Side-chain edits in a minibinder against yeast Mediator subunit 10

The target was subunit 10 of the Mediator of RNA polymerase II transcription from Saccharomyces cerevisiae, with the sequence: MNGNSTNNEQLQQELATTQDQVASIIESFVELGVSIYDFPGTPEATKGMITNLQRNVDRLYKLNVRSNDPQSSLSKVDIPLEVVQYIEDGRNPDIYTREFVEAIRRSNQYQRGKMHGLKQLRDSLADKIVDEFPELKEPVEDIIKRTSPIDNVSNTH

The starting design was a 63-residue minibinder: SKKLTKEEKKTIVLKAFEVLAELIQFGENLVDDGAISNDLIDEIVEIAIEIFKFIVNVMESSN

The site was long and mostly helical. Binder helix 1 ran between target Ile50 to Asn64 on one side and target Gln111 to Pro149 on the other. Binder helix 2 lay against target Val22 to Phe39 and Ser107 to Phe133. All structures and binding outcomes described here were computed, and none was measured. Each design was compared with its parent, the best design up to that point.

1. The predicted outcome of Leu14Lys, Phe17Leu and Ile24Leu together was essentially no change in binding. Binder Lys14 only grazed target Pro139 and Ile143, where leucine had packed. Binder Leu17 kept target Ala126, Ile129 and Val140 but lost the rest of the phenylalanine's pocket, while binder Leu24 added target Lys119. Gains may have offset losses, but the effects could not be separated. The parent was kept.

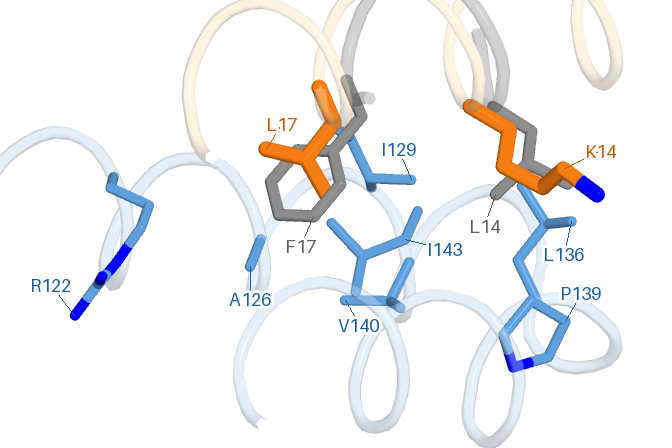
Binder edits Phe17Leu and Leu14Lys are shown near target Ile129, Pro139, Val140 and Ile143, with old side chains gray, new ones orange and target residues blue. Here and below, any dashes link polar atoms that lie close in one sampled model; only those that persist from model to model count as bonds in the text.

2. Ile36Gly had no appreciable effect on modelled binding and was set aside. In the binder's connecting loop, Ile36 had made a backbone hydrogen bond to target Gln111, which glycine merely brushed. A new backbone bond between binder Gly34 and target Leu81 may have compensated.

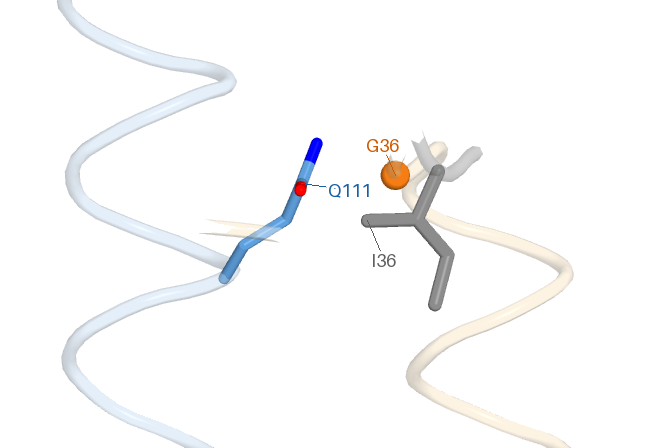
Binder edit Ile36Gly is shown beside target Gln111.

3. In the modelled complex, the variant carrying Glu22Asn, Ile41Met and Phe52Lys bound slightly more favorably than the parent, and replaced it. Binder Asn22 kept target Leu60 and its backbone bond to target Asn64, but lost the side-chain bond to that residue and contact with target Tyr61 and Thr147. Binder Gln25 gained a hydrogen bond to target Asn64. Binder Met41 and Lys52 kept their predecessors' partners, the lysine presumably laying its aliphatic stem on target Leu121 and Leu125. No single edit could be credited.

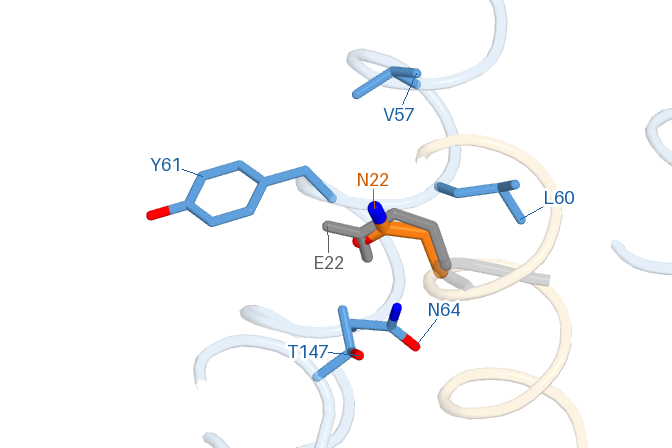
Binder edit Glu22Asn is shown with target Leu60, Tyr61, Asn64 and Thr147.

4. When Asn38Asp was introduced, the computed verdict for binding was no change, and the parent stood. Like asparagine, binder Asp38 hydrogen-bonded to target Ser107 and Gln111 and rested on target Tyr110. Its negative charge came close to that of target Glu82, without evident net cost.

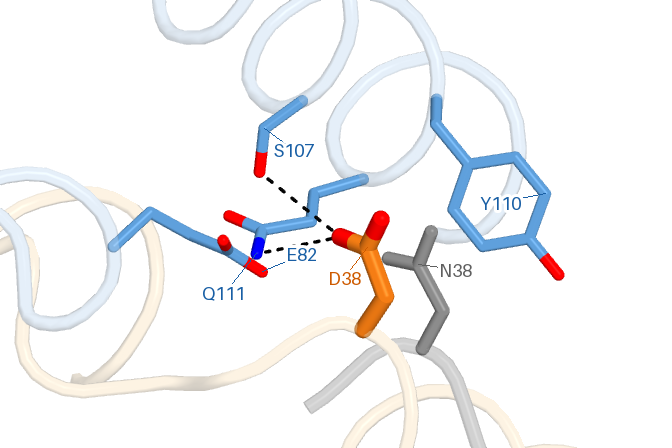
Binder edit Asn38Asp is shown with target Glu82, Ser107, Tyr110 and Gln111.

5. The predicted binding outcome for Phe26Tyr, relative to the parent, was a slight gain, and the edit was carried forward. The ring, on binder helix 1, stayed against target Leu60 and Leu63 but exchanged target Val22 for Thr18. A hydroxyl-tipped ring plausibly suited a hydrophobic patch with a polar threonine at its edge.

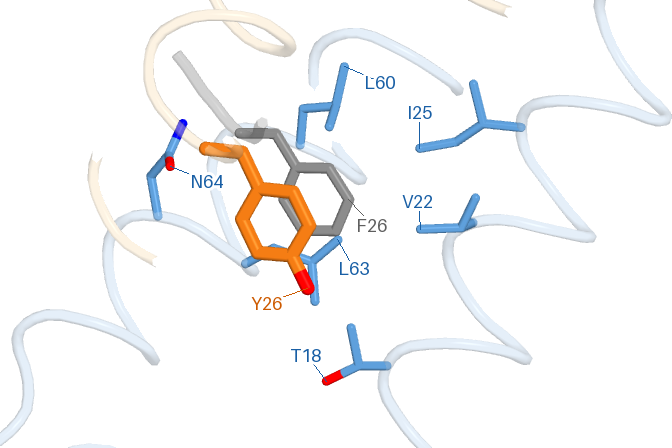
Binder edit Phe26Tyr is shown among target Thr18, Val22, Leu60 and Leu63.

6. With Asn22Glu, the complex was expected to form about as readily as before, so the reversion was not kept. Binder Glu22 recovered target Tyr61, Thr147 and the side-chain bond to target Asn64, and formed a salt bridge with target Arg146. These additions brought no net benefit, which suggested that Glu22Asn alone had not driven the gain in design 3.

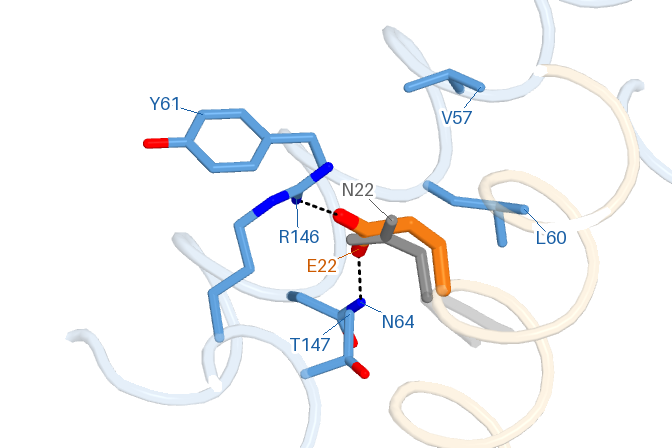
Binder edit Asn22Glu is shown with target Tyr61, Asn64, Arg146 and Thr147.

7. For predicted engagement of the target, Ala21Asn amounted to no change, and alanine was retained. Binder Ala21 had touched only target Thr147, whereas asparagine hydrogen-bonded to target Arg122, Thr147 and the backbone of Ile143. The cost of stripping water from the amide may have cancelled the value of those bonds.

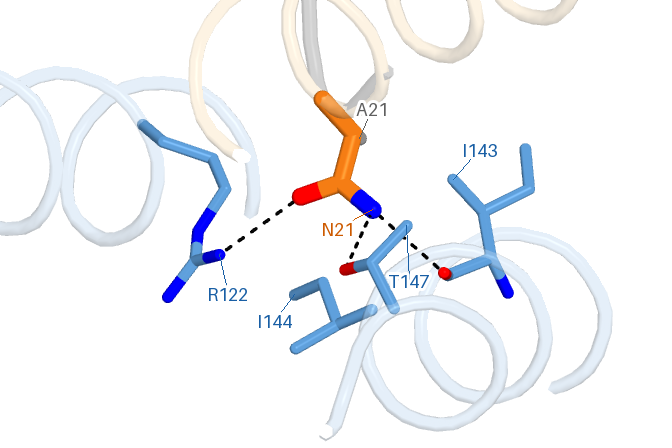
Binder edit Ala21Asn is shown with target Arg122, Ile143 and Thr147.

8. Ile47Trp left modelled binding much as it was and was not adopted. On binder helix 2, isoleucine had lain against target Ile25 and Ile26, while the indole reached target Phe29 and Gly33 instead. One nonpolar contact surface was apparently traded for another of similar worth.

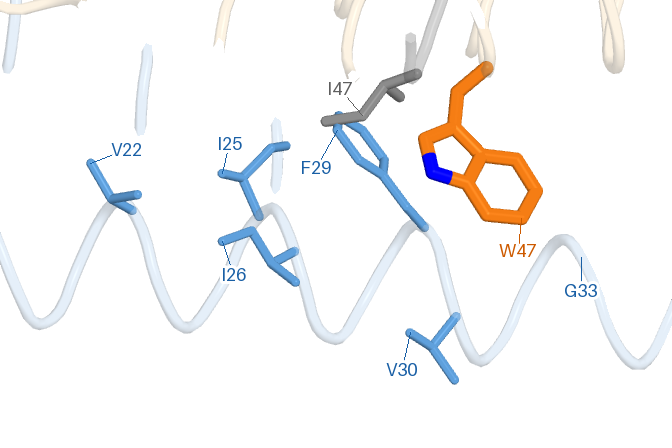
Binder edit Ile47Trp is shown with target Ile25, Ile26, Phe29 and Gly33.

9. In the computed complex, the Ile51Val variant bound about as favorably as the parent, which remained in place. Both binder side chains met target Phe29, so the extra carbon of isoleucine seemed dispensable at this point on helix 2.

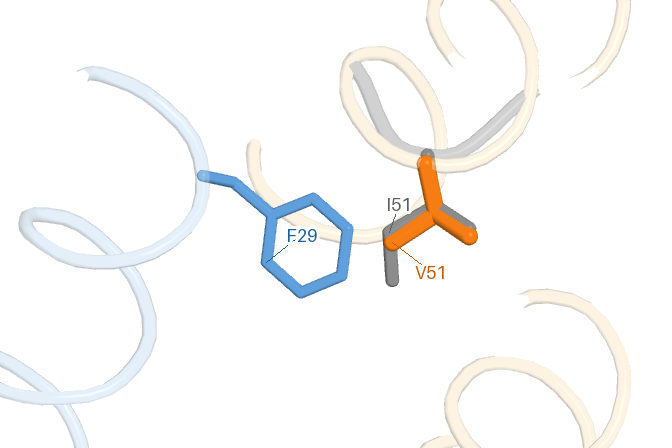
Binder edit Ile51Val is shown against target Phe29.

10. When Asn38Asp was introduced again, now alongside binder Tyr26, the predicted verdict was no change. The hydrogen bonds to target Ser107 and Gln111 persisted, and the carboxylate again approached target Glu82. Either small polar residue appeared to serve at the start of binder helix 2, and asparagine stayed.

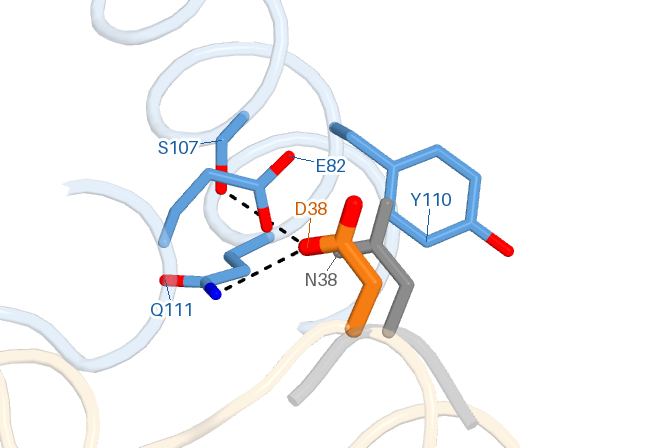
Binder edit Asn38Asp is shown near target Glu82, Ser107 and Gln111.

11. Measured against the parent in prediction alone, Leu23Val was neutral for binding and was not kept. Valine, although shorter and less suited to a helix, still reached target Leu60 from binder helix 1, which may explain the tolerance.

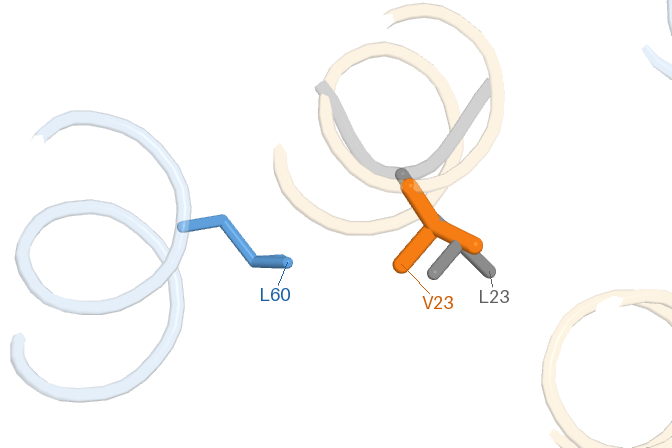
Binder edit Leu23Val is shown against target Leu60.

12. With Ala21Tyr, Asn22Gln and Ile36Leu, the complex was predicted to form about as readily as the parent's, and none was retained. Binder Tyr21 extended beyond target Thr147 to Arg122, Ile143 and Ile144. Binder Gln22 added a side-chain bond to target Asn64, and binder Leu36 leaned on target Gln111. Binder Phe17, however, lost target Ile143 and Ile144, so the tyrosine may simply have taken over surface that was already covered.

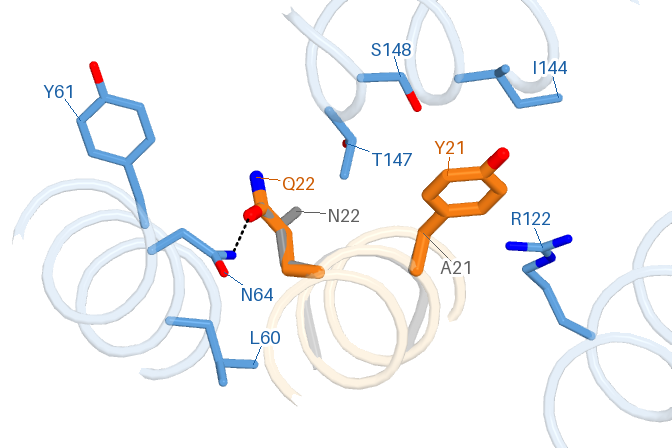
Binder edits Asn22Gln and Ala21Tyr are shown with target Leu60, Asn64, Arg122, Ile144 and Thr147.

13. The computed outcome of Glu28Trp for target engagement was no change, leaving the parent in place. Near the end of binder helix 1, a salt bridge to target Lys119 gave way to indole packing against target Arg112, Met115, His116, Ile150 and Val153. The broader surface perhaps only repaid the lost charge pair.

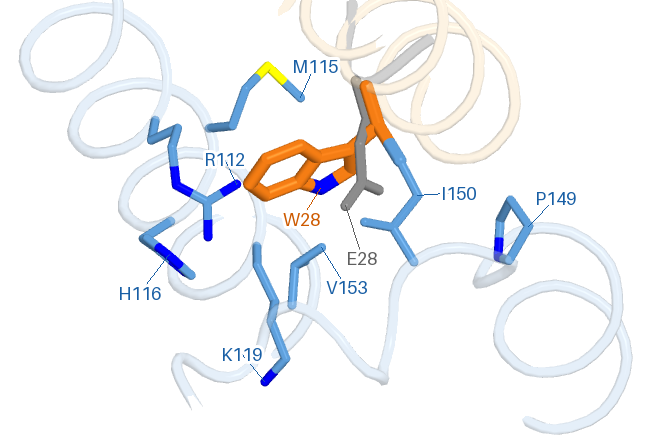
Binder edit Glu28Trp is shown with target Arg112, Met115, His116 and Lys119.

14. Asn22His made little difference to predicted binding and was set aside. Binder His22 kept target Leu60 and the backbone bond to target Asn64, and added target Thr147. Every residue tried here preserved the leucine contact and backbone bond, which may be why side-chain identity mattered little.

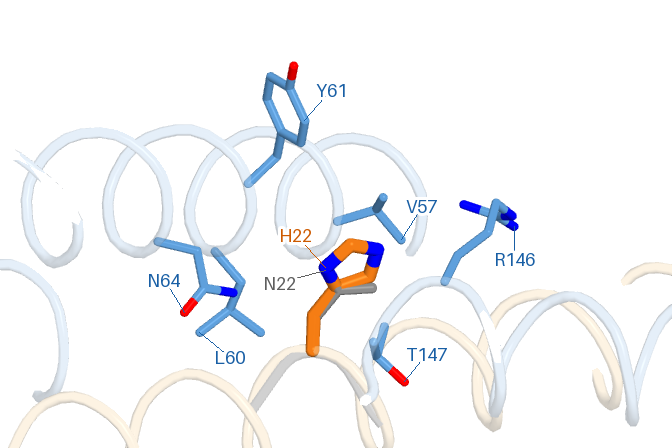
Binder edit Asn22His is shown with target Leu60, Asn64 and Thr147.

15. In the modelled complex, the variant combining Glu8Thr, Asn29Gln and Phe54Trp bound less favorably than the parent and was discarded. Binder Thr8 still met target Thr46, while binder Gln29 moved its hydrogen bond from target Asn64 to Asn68. Binder Trp54 kept target Leu32, Ile36 and Leu53, adding target Phe29 and a bond to the backbone of target Leu32. Elsewhere, the salt bridge from binder Glu18 to target Arg146 disappeared. The altered polar contacts or the larger ring could have been responsible, but no edit was tested alone.

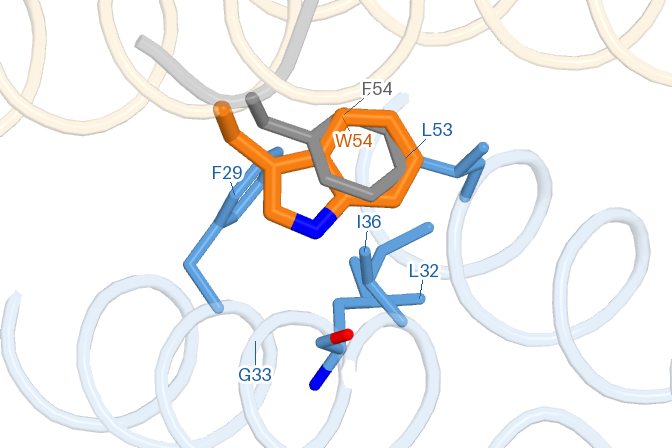
Binder edit Phe54Trp is shown with target Phe29, Leu32, Ile36 and Leu53.

16. When Ile47Ala was introduced, the predicted verdict for binding was improvement, and this design became the parent. Binder Ala47 kept target Ile26 but lost target Ile25, while binder Leu40 gained target Thr18 and Gln19 and binder Val19 gained target Val57. A small, helix-favoring residue may have let helix 2 settle better against the target than either isoleucine or tryptophan allowed.

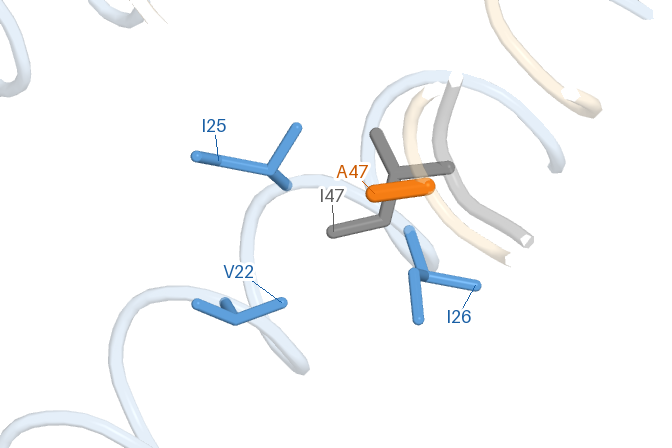
Binder edit Ile47Ala is shown with target Val22, Ile25 and Ile26.

17. Relative to the new parent, the computed binding outcome for Phe54Tyr was even, and phenylalanine stayed. Binder Tyr54 occupied the same hydrophobic patch of target Phe29, Leu32, Ile36 and Leu53, and also touched target Gly33. Its hydroxyl found no hydrogen-bond partner on the target, so the shared ring probably did the work.

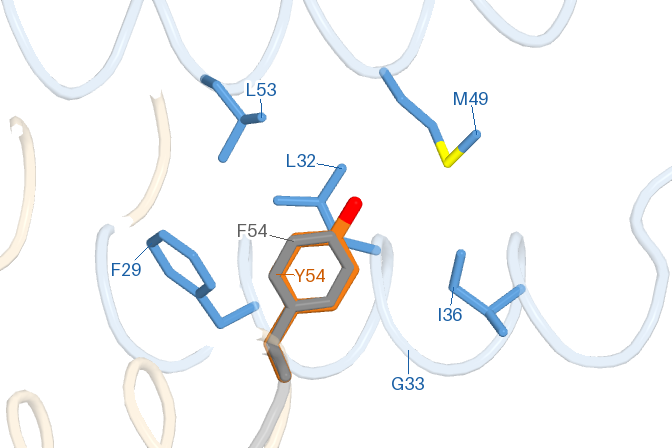
Binder edit Phe54Tyr is shown with target Phe29, Leu32, Gly33, Ile36 and Leu53.

18. With Asp33Trp, the complex was expected to form about as readily as before, and the edit was not kept. At the end of binder helix 1, aspartate had scarcely reached target Ser67 and Val77, whereas tryptophan lay across target Ser67, Asn68 and Ser75. This polar surface probably offered little reward for a large aromatic group.

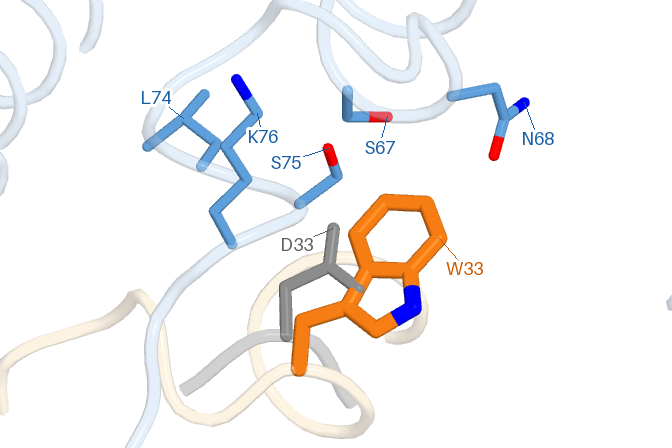
Binder edit Asp33Trp is shown with target Ser67, Asn68 and Ser75.

19. The predicted outcome of Leu40Thr for target engagement was no change, and the parent was retained. Binder Leu40 had contacted target Thr18, Gln19 and Val22, of which threonine kept only the first. The contacts did not clearly explain this tolerance, but it cautioned against crediting the gain in design 16 to packing on target Gln19.

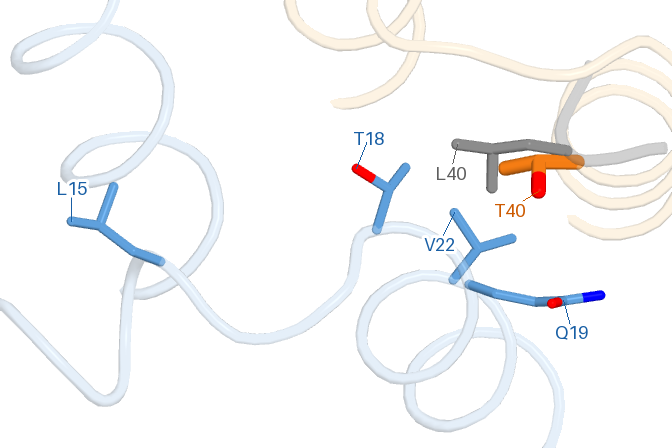
Binder edit Leu40Thr is shown with target Leu15, Thr18, Gln19 and Val22.

The best design overall was design 16, which carried Glu22Asn, Phe26Tyr, Ile41Met, Ile47Ala and Phe52Lys. It ranked far above the start in predicted binding, and its interface was modelled with confidence. Its sequence was: SKKLTKEEKKTIVLKAFEVLANLIQYGENLVDDGAISNDLMDEIVEAAIEIKKFIVNVMESSN

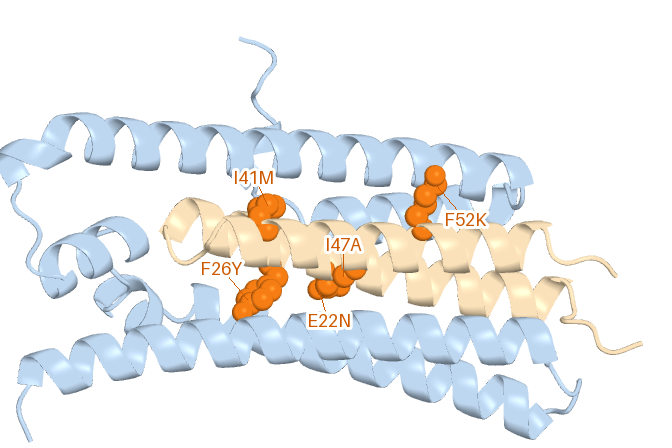
The whole final complex is shown with the target pale blue, the binder pale orange and the side chains that differ from the start as orange spheres.

Taken together, the predictions favored a helical binder with a hydrophobic face of well-matched side chains. The best-isolated preferences were alanine at binder position 47, opposite target Ile26, and more weakly tyrosine at 26, which lay on target Leu60 and Leu63 and hydrogen-bonded to target Thr18 in the final model. Phenylalanine or tyrosine suited binder position 54, against target Phe29, Leu32 and Ile36. Binder Leu14 and Phe17 covered the patch around target Val140 and Ile143, although both were replaceable in a combined design. Binder Met41 and Lys52 supplied long, flexible chains over target Met115 and Leu125 respectively, with their separate value unresolved.

Polar contacts bordered this face. Asparagine or aspartate at binder position 38 bonded to target Ser107 and Gln111, and binder Gln25 and Asn29 bonded to target Asn64. Binder Lys10, Glu18, Glu28 and Asp32 paired with target Glu135, Arg146, Lys119 and Arg112 respectively. The predictions gave no reason to add bulk or hydrogen bonds at binder positions 21, 22, 28 or 33, and they favored avoiding both a large residue at 47 and the combination of Glu8Thr, Asn29Gln and Phe54Trp.